Target, small ribosomal subunit protein bS6 from Synergistota: MRPYEMLVLMSAELEDHKEEIEKIEEVLTGLEGEIVKTDAWGRKRLAYPIDKKTEGFYALFTFKLSPDQLGELNRVLGLRPNVYRQMVIRLDEK

Starting binder, a 124-residue nanobody: QVQLVESGGGLVQAGDSLRLACAASGITSSKLAMGWFRQAPGKEREYIARISWKGTLIYYADSVKGRYTISRDNAKNTAYLQMNSLKPEDTANYYCAAGYGLDPRLPEDEVKYWGQGTQVTVSS

Predicted starting complex, target first:
């Protein structure tokens, strides 16, 4: 298991961002990940439009996961219509 | 390997109730949502209910809402589907599924394990 941060950009137009965050957390735990913390950064203006939207909602997930599960994590999150982007950063990398 | 085994199917009359169970067997460390699909002959498979691992996210299809209740017992690795006020149109093969959240918009894409199915037949 290695430590990661994942920044997720989701639609600002969701009625309940906490529900979407919970769904993303269930993907992580379904892949046998250990969630360290979850920080909702909130609605932010985008530097560039995505699908004609100028705002998004950011959440930062800090977790431990086996590196061989990263492909499946990206695949499953990529299916979610309300998730615009995700960027995973390995925390123990120099 | 995790296997999902459904039970509780059978032949009943309209208006009756049934309780399906889906037991996960084998070694598991995954915390998965559990749900139910059904498929009537000649029809597409229908996603009918889901409960998240924590029990906080529950989904029912409109076709069963108010008549079916999903629950789970994580100590037994088992999900239950209580089906009340059964109608002939509920006749189908019922499949348990376990997966990553099982979002109603993309449920089959998130399925990790499928059960073999249990037949429910509702006569008029």
């Amino acid at each position: 298991m290695r430590p990661y941060e994942m920044l997720v950009l989701m639609s600002a137009e969701l009625e309940d961002h906490k529900e979407e965050i919970e769904k993303i957390e269930e993907v992580l735990t379904g892949l046998e990940g250990e969630i360290v913390k979850t920080d909702a950064w909130g609605r932010k203006r985008l530097a560039y439009p995505i699908d004609k939207k100028t705002e998004g909602f950011y959440a930062l997930f800090t977790f431990k996961l086996s590196p061989d599960q990263l492909g499946e994590l990206n695949r499953v999150l990529g299916l979610r219509p309300n998730v615009y982007r995700q960027m995973v950063i390995r925390l123990d990398e120099k | 390997q995790v296997q999902l085994v459904e039970s509780g199917g059978g032949l009943v009359q309209a208006g009756d109730s049934l309780r399906l169970a889906c037991a996960a067997s084998g070694i598991t460390s995954s915390k998965l949502a559990m749900g139910w699909f059904r498929q009537a002959p000649g029809k597409e498979r229908e996603y009918i209910a889901r409960i998240s691992w924590k029990g906080t996210l529950i989904y029912y299809a409109d076709s069963v809402k108010g008549r079916y209740t999903i629950s789970r017992d994580n100590a037994k690795n088992t999900a239950y589907l209580q089906m009340n006020s059964l109608k002939p149109e509920d006749t189908a093969n019922y499949y348990c599924a376990a997966g990553y959240g099982l979002d109603p918009r993309l449920p089959e894409d998130e399925v990790k394990y499928w059960g073999q199915g249990t037949q429910v037949t509702v006569s008029s």

The site lay along two helical stretches of the target, Glu19 to Leu31 and Glu72 to Leu79, plus the loop residues Glu32 and Arg80. The binder's CDR1 sat by target Thr29, Gly30 and Glu32, its CDR2 ran from target Glu19 to Glu26, and its CDR3 reached across both stretches. Numbering is sequential along each chain, not by an antibody scheme.

All structures and binding outcomes here were computed, not measured. Each trial mutated the best binder so far, called the reference, and was compared with it.

## Trial 1: Ser30Arg

Ser30, in CDR1, hydrogen-bonded to the target's Gly30 backbone and Glu32. Versus the reference, Ser30Arg was predicted to bind worse and was dropped. The model could not place the variant reliably, so the reason is unclear, but a positive charge near target Glu32 was apparently not enough to help.

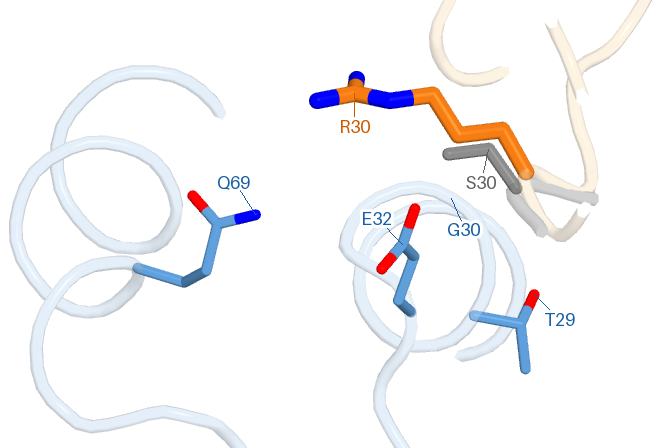
Ser30Arg near target Thr29, Gly30, Glu32 and Gln69, with the old side chain gray, the new one orange and target residues blue. Throughout, dashed lines are the polar contacts of just the one model drawn; the description keeps to bonds found in a majority of the models.

## Trial 2: Ser29Ala/Asp103Thr

Ser29, in CDR1, packed against and hydrogen-bonded to target Glu32, while Asp103, in CDR3, formed salt bridges with target Lys23 and Arg80. The pair reduced predicted target engagement and was not kept. No dependable pose emerged. Losing the serine hydroxyl or the aspartate charge could each have been responsible.

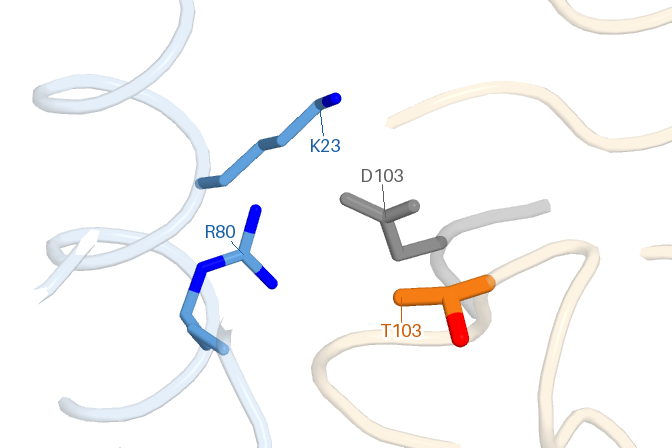
Asp103Thr with target Lys23 and Arg80.

## Trial 3: Gly101Ala

Gly101, in CDR3, only grazed target Glu26. With alanine there, the computed verdict was improved binding, and this became the reference. The new methyl packed against target Lys23, and the binder's Tyr100 gained a hydrogen bond to target Glu72. Alanine probably filled a small gap beside the lysine, and may also have stiffened the loop.

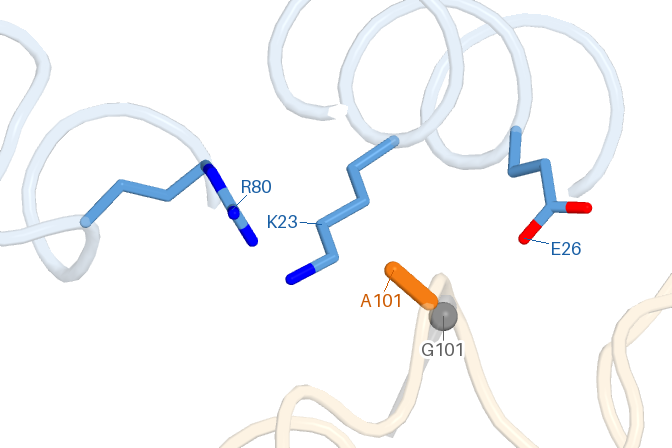
Gly101Ala with target Lys23, Glu26 and Arg80.

## Trial 4: Leu32Thr/Asp103Asn

Leu32, in CDR1, rested on target Gly30. Asp103 packed against target Lys23 and paired with it and Arg80, though it also lay near the like-charged target Glu20. The variant came out as strongly affinity-lowering in the prediction and was discarded. Its pose was uncertain. Neutralizing Asp103 is a plausible cause, but shrinking a nonpolar contact at position 32 is too.

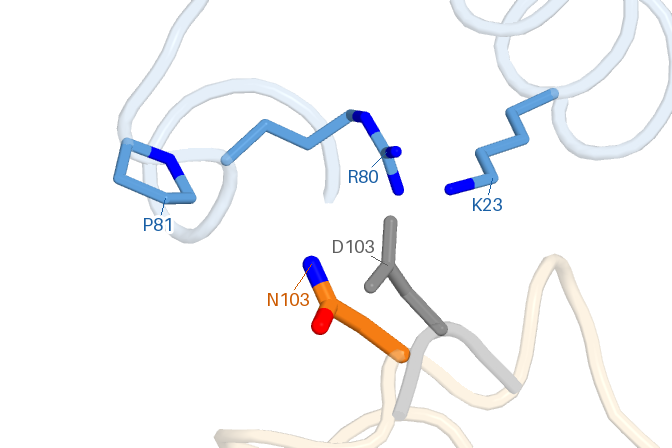
Asp103Asn with target Lys23, Arg80 and Pro81.

## Trial 5: Ser30Leu/Leu106Asn

Ser30 still hydrogen-bonded to target Gly30 and Glu32, and Leu106, in CDR3, packed against target Leu79. The predicted effect was favorable for binding, and both mutations were carried forward.

Neither new side chain held a steady target contact, but the surroundings shifted. The binder's Lys31 switched its backbone hydrogen bond from target Thr29 to Gly30, and its Trp53 packed against target Glu26 and Thr29. Hydrogen bonds from binder Ser29 to target Glu32 and binder Ser52 to target Glu26 disappeared. This resettling may explain the gain, which cannot be assigned to either mutation alone.

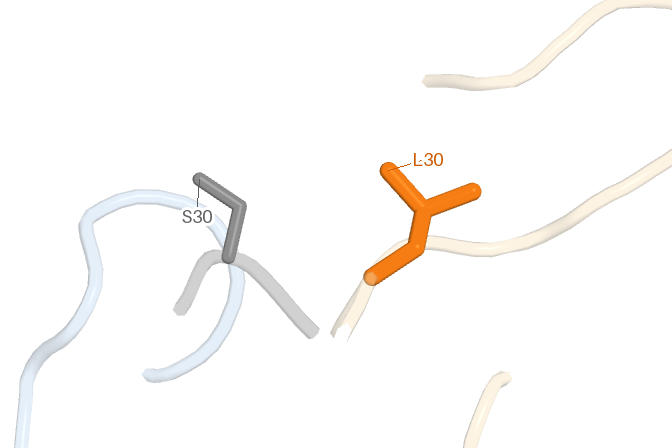
Ser30Leu, with the old binder laid onto the new pose and no target residue close enough to draw.

## Trial 6: Asp109Leu

Asp109, in CDR3, just brushed target Leu79. With leucine in its place, predicted binding stayed put, and so did the reference. The new side chain did pack against target Leu79, but a nonpolar contact at this edge seemed to add little.

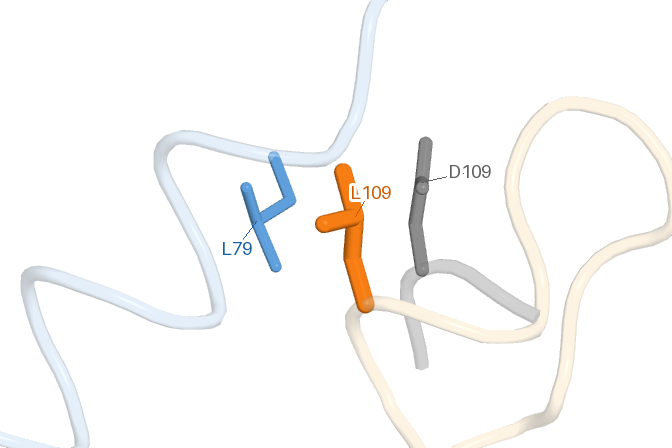
Asp109Leu with target Leu79.

## Trial 7: Thr56Ser

Thr56, in CDR2, hydrogen-bonded to target Glu22. Thr56Ser was predicted to bind about as well as the reference, which kept its threonine. Serine made the same hydrogen bond, suggesting that the methyl group was dispensable.

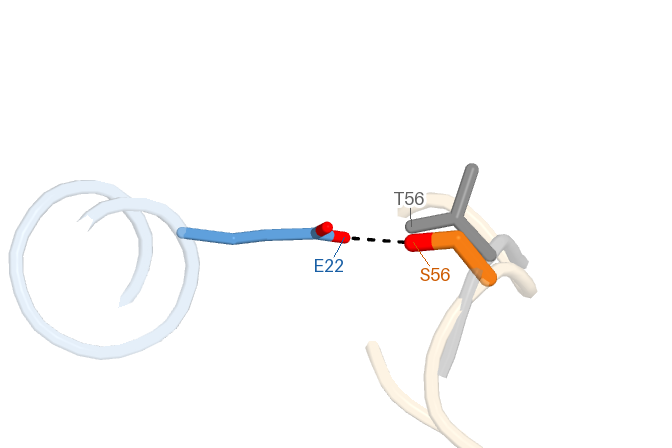
Thr56Ser with target Glu22.

## Trial 8: Leu30Ser/Ala101Gly

Leu30 had no lasting target contact, while Ala101 packed against target Lys23 and hydrogen-bonded through its backbone to target Glu26. Restoring both original residues sharply reduced modelled engagement, and the reference stood.

Ser30 regained the target's Gly30 backbone, binder Ser29 returned to target Glu32, and binder Lys31 switched back to target Thr29. Gly101 merely skimmed target Glu26, and binder Trp53 lost its packing. The recovered hydrogen bonds apparently did not make up for the lost packing, though the two reversions could not be separated.

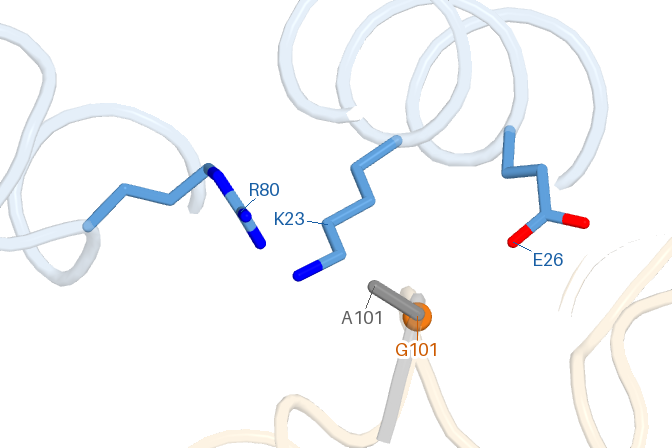
Ala101Gly with target Lys23, Glu26 and Arg80.

## Trial 9: Glu110Val

Glu110, in CDR3, formed a salt bridge with target Arg80. The model's verdict on valine was improved binding, making this the new reference.

Val110 packed against target Val76, and the backbone of binder Asp109 gained a hydrogen bond to target Arg75. Binder Lys54 lost a salt bridge to target Glu25, and Ala101 its backbone bond to target Glu26. A small nonpolar group probably suited this helix face better than a carboxylate, which is costly to strip of water, and target Arg80 still had binder Asp103 as a partner.

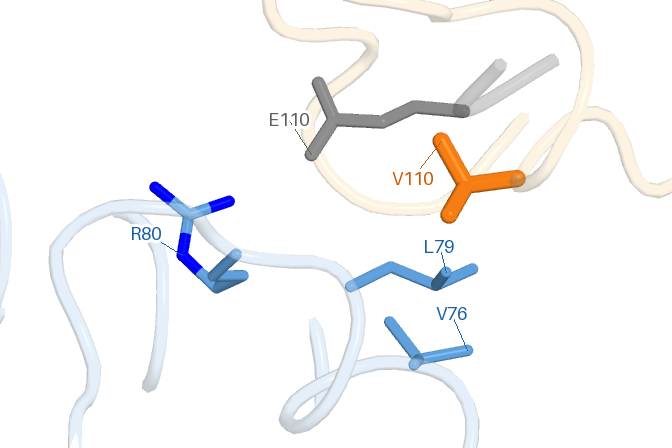
Glu110Val with target Val76, Leu79 and Arg80.

## Trial 10: Ala101Gly

Ala101 was packed against target Lys23. Glycine was predicted to be strongly affinity-lowering, so alanine stayed. Gly101 made only glancing contact with target Glu26, and binder Asp103 also stopped packing against target Lys23. Tested alone, the methyl appeared to support its neighbor's fit as well as its own.

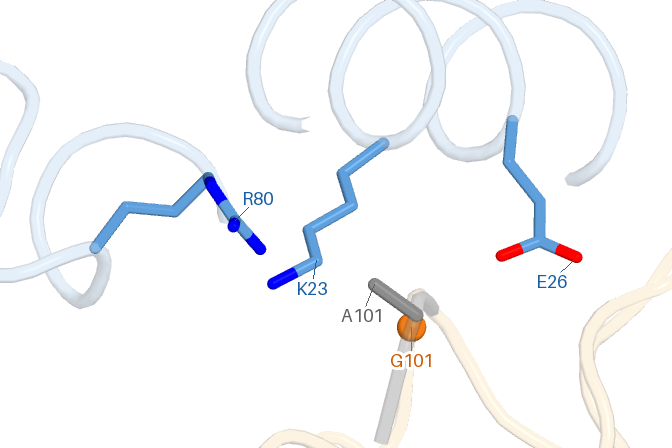
Ala101Gly beside target Lys23, Glu26 and Arg80.

## Trial 11: Tyr100Glu

Tyr100, in CDR3, lay between the target helices, against Val27, Gly30, Leu31, Glu72 and Val76. Glutamate was computed to be highly unfavorable for binding and was rejected. The variant could not be positioned with confidence. Presumably a carboxylate was a poor match for a mostly nonpolar patch bordered by target Glu26 and Glu72.

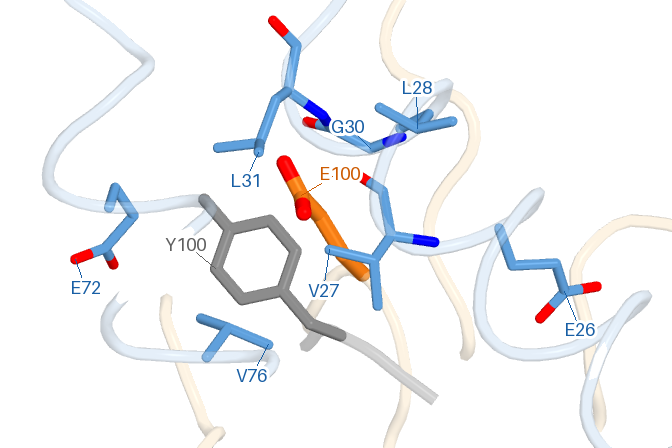
Tyr100Glu, with the variant laid onto the earlier design's pose, among target Glu26, Val27, Leu28, Gly30, Leu31, Glu72 and Val76.

## Trial 12: Tyr100Thr

The same tyrosine, spanning target Val27 to Val76, was changed to threonine. Predicted binding went down steeply, and the reference was unchanged. Again the pose was unreliable. Threonine is uncharged but probably too short to cover the surface the ring had occupied.

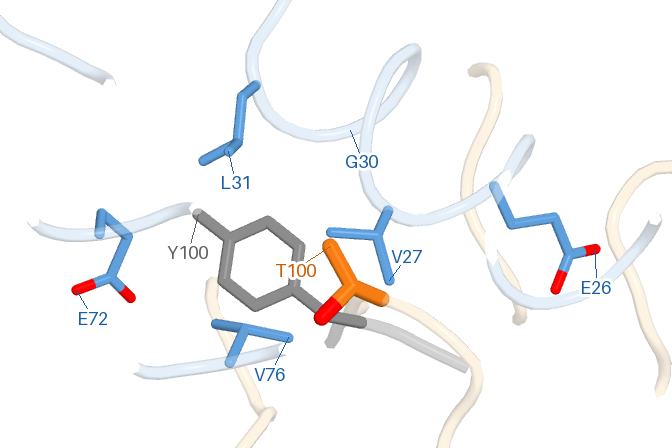
Tyr100Thr with target Glu26, Val27, Gly30, Leu31, Glu72 and Val76.

## Trial 13: Tyr100Trp

Here tryptophan replaced Tyr100 on that patch, which included target Gly30. Versus the reference, it was predicted to bind far worse and was set aside. Trp100 still packed against target Val27, Leu31, Glu72 and Val76, but no longer against Gly30. The larger ring may have been unable to lie as close to the helix, implying that shape mattered beyond aromatic character.

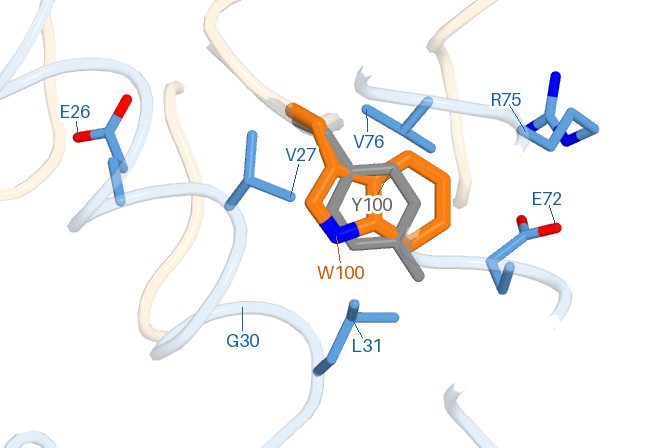
Tyr100Trp with target Glu26, Val27, Gly30, Leu31, Glu72, Arg75 and Val76.

## Trial 14: Ala101Leu

Ala101, with its methyl against target Lys23, was changed to leucine. Computed engagement was greatly reduced, and alanine was retained. Leu101 only grazed target Lys23, Glu26 and Arg80, and binder Asp103 no longer lay near target Glu20, a relief of repulsion that did not rescue the variant. Taken with the glycine results, this suggested room for a methyl and little more.

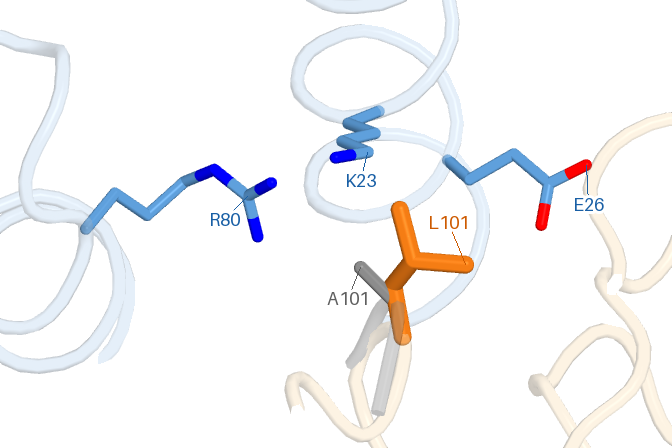
Ala101Leu with target Lys23, Glu26 and Arg80.

## Trial 15: Arg105Met

Arg105, in CDR3, packed against target Pro81, and in the starting design had sat near the positively charged target Lys23 and Arg80. The predicted verdict on methionine was improved binding, and it entered the reference.

Met105 made no persistent target contact. Elsewhere, the backbones of binder Lys31 and Ala33 gained hydrogen bonds to target Thr29 and Glu26, respectively, and binder Lys54 recovered its salt bridge to target Glu25. Removing a positive charge near a basic patch may have let the binder seat better, though the contacts do not establish that.

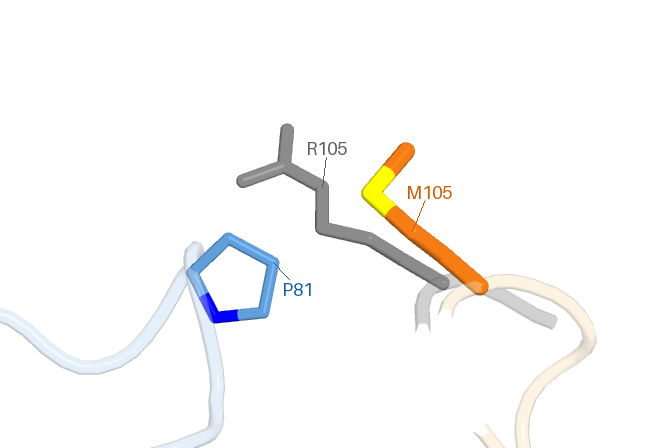
Arg105Met with target Pro81.

## Trial 16: Tyr100Gln

In this reference, Tyr100 packed against target Val27, Gly30, Leu31 and Val76. The model marked glutamine as strongly affinity-lowering, and it was not adopted. Gln100 packed only against target Val27. The binder also lost the backbone hydrogen bonds from Lys31 to target Thr29 and Gly30, and from Ala101 to target Glu26. The tyrosine ring thus seemed to anchor both CDR3 and CDR1.

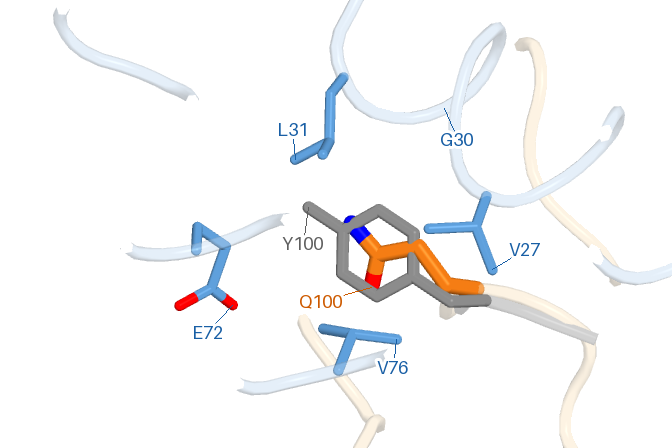
Tyr100Gln with target Val27, Gly30, Leu31, Glu72 and Val76.

## Trial 17: Leu30Ser/Val110Glu

Leu30 remained without a steady target contact, and Val110 now only lightly touched target Val76 and Leu79. Reverting both was predicted to be very unfavorable for binding, and the reference held.

Ser30 again hydrogen-bonded to target Gly30 and Glu32, and Glu110 paired with target Arg80. Binder Ser29 and Tyr100 regained hydrogen bonds to target Glu32 and Glu72, respectively. However, binder Lys31 lost its backbone bond to target Thr29, and binder Ala33 and Trp53 lost their backbone bond and packing, respectively, with target Glu26. Close seating on the helix apparently outweighed the restored polar contacts, though neither reversion was isolated here.

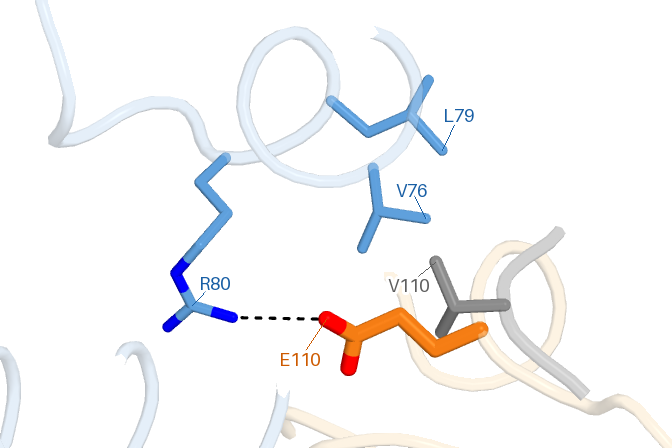
Val110Glu with target Val76, Leu79 and Arg80.

## What this target wants from a binder

The best design came from trial 15 and carried Ser30Leu/Gly101Ala/Arg105Met/Leu106Asn/Glu110Val. It was predicted to bind far better than the start, with a confidently modelled interface.

Final sequence: QVQLVESGGGLVQAGDSLRLACAASGITSLKLAMGWFRQAPGKEREYIARISWKGTLIYYADSVKGRYTISRDNAKNTAYLQMNSLKPEDTANYYCAAGYALDPMNPEDVVKYWGQGTQVTVSS

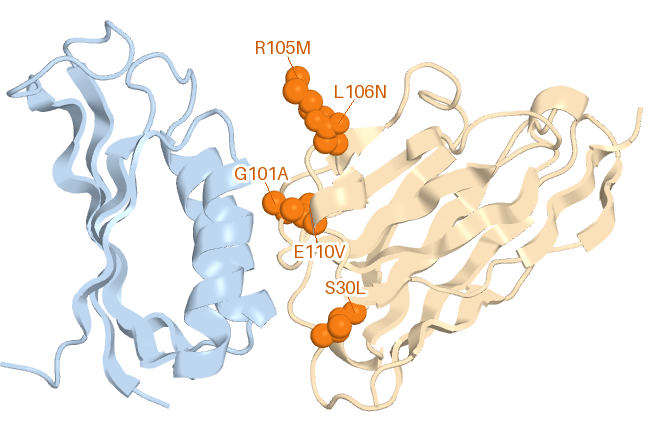
The final complex, target pale blue and binder pale orange, with side chains that differ from the start as orange spheres.

The predictions favor a closely fitted CDR3, with tyrosine at binder position 100 against target Val27, Gly30, Leu31 and Val76, and alanine at 101 against target Lys23. They also support keeping Asp103 between target Lys23 and Arg80, although it was only replaced alongside other mutations. Nearby, they prefer valine to glutamate at 110 and methionine to arginine at 105. Leu30 and Asn106 helped as a pair, apparently indirectly.

The rest of the modelled interface followed the first helical stretch. Binder Lys31, Ala33 and Trp53 made backbone hydrogen bonds to it, with Leu32, Trp53 and Leu57 supplying packing. Binder Lys54 paired with target Glu25, and a hydroxyl at 56, from threonine or serine, served target Glu22. Binder Lys112 reached the backbone of target Gly30, and on the other helix the backbone of binder Asp109 bonded to target Arg75. Most of these positions were never varied.

The predictions argue against smaller, charged or bulkier replacements for Tyr100, glycine or leucine at 101, and arginine at 30. They also caution against chasing peripheral hydrogen bonds and salt bridges at the expense of a snug fit against the target's helices.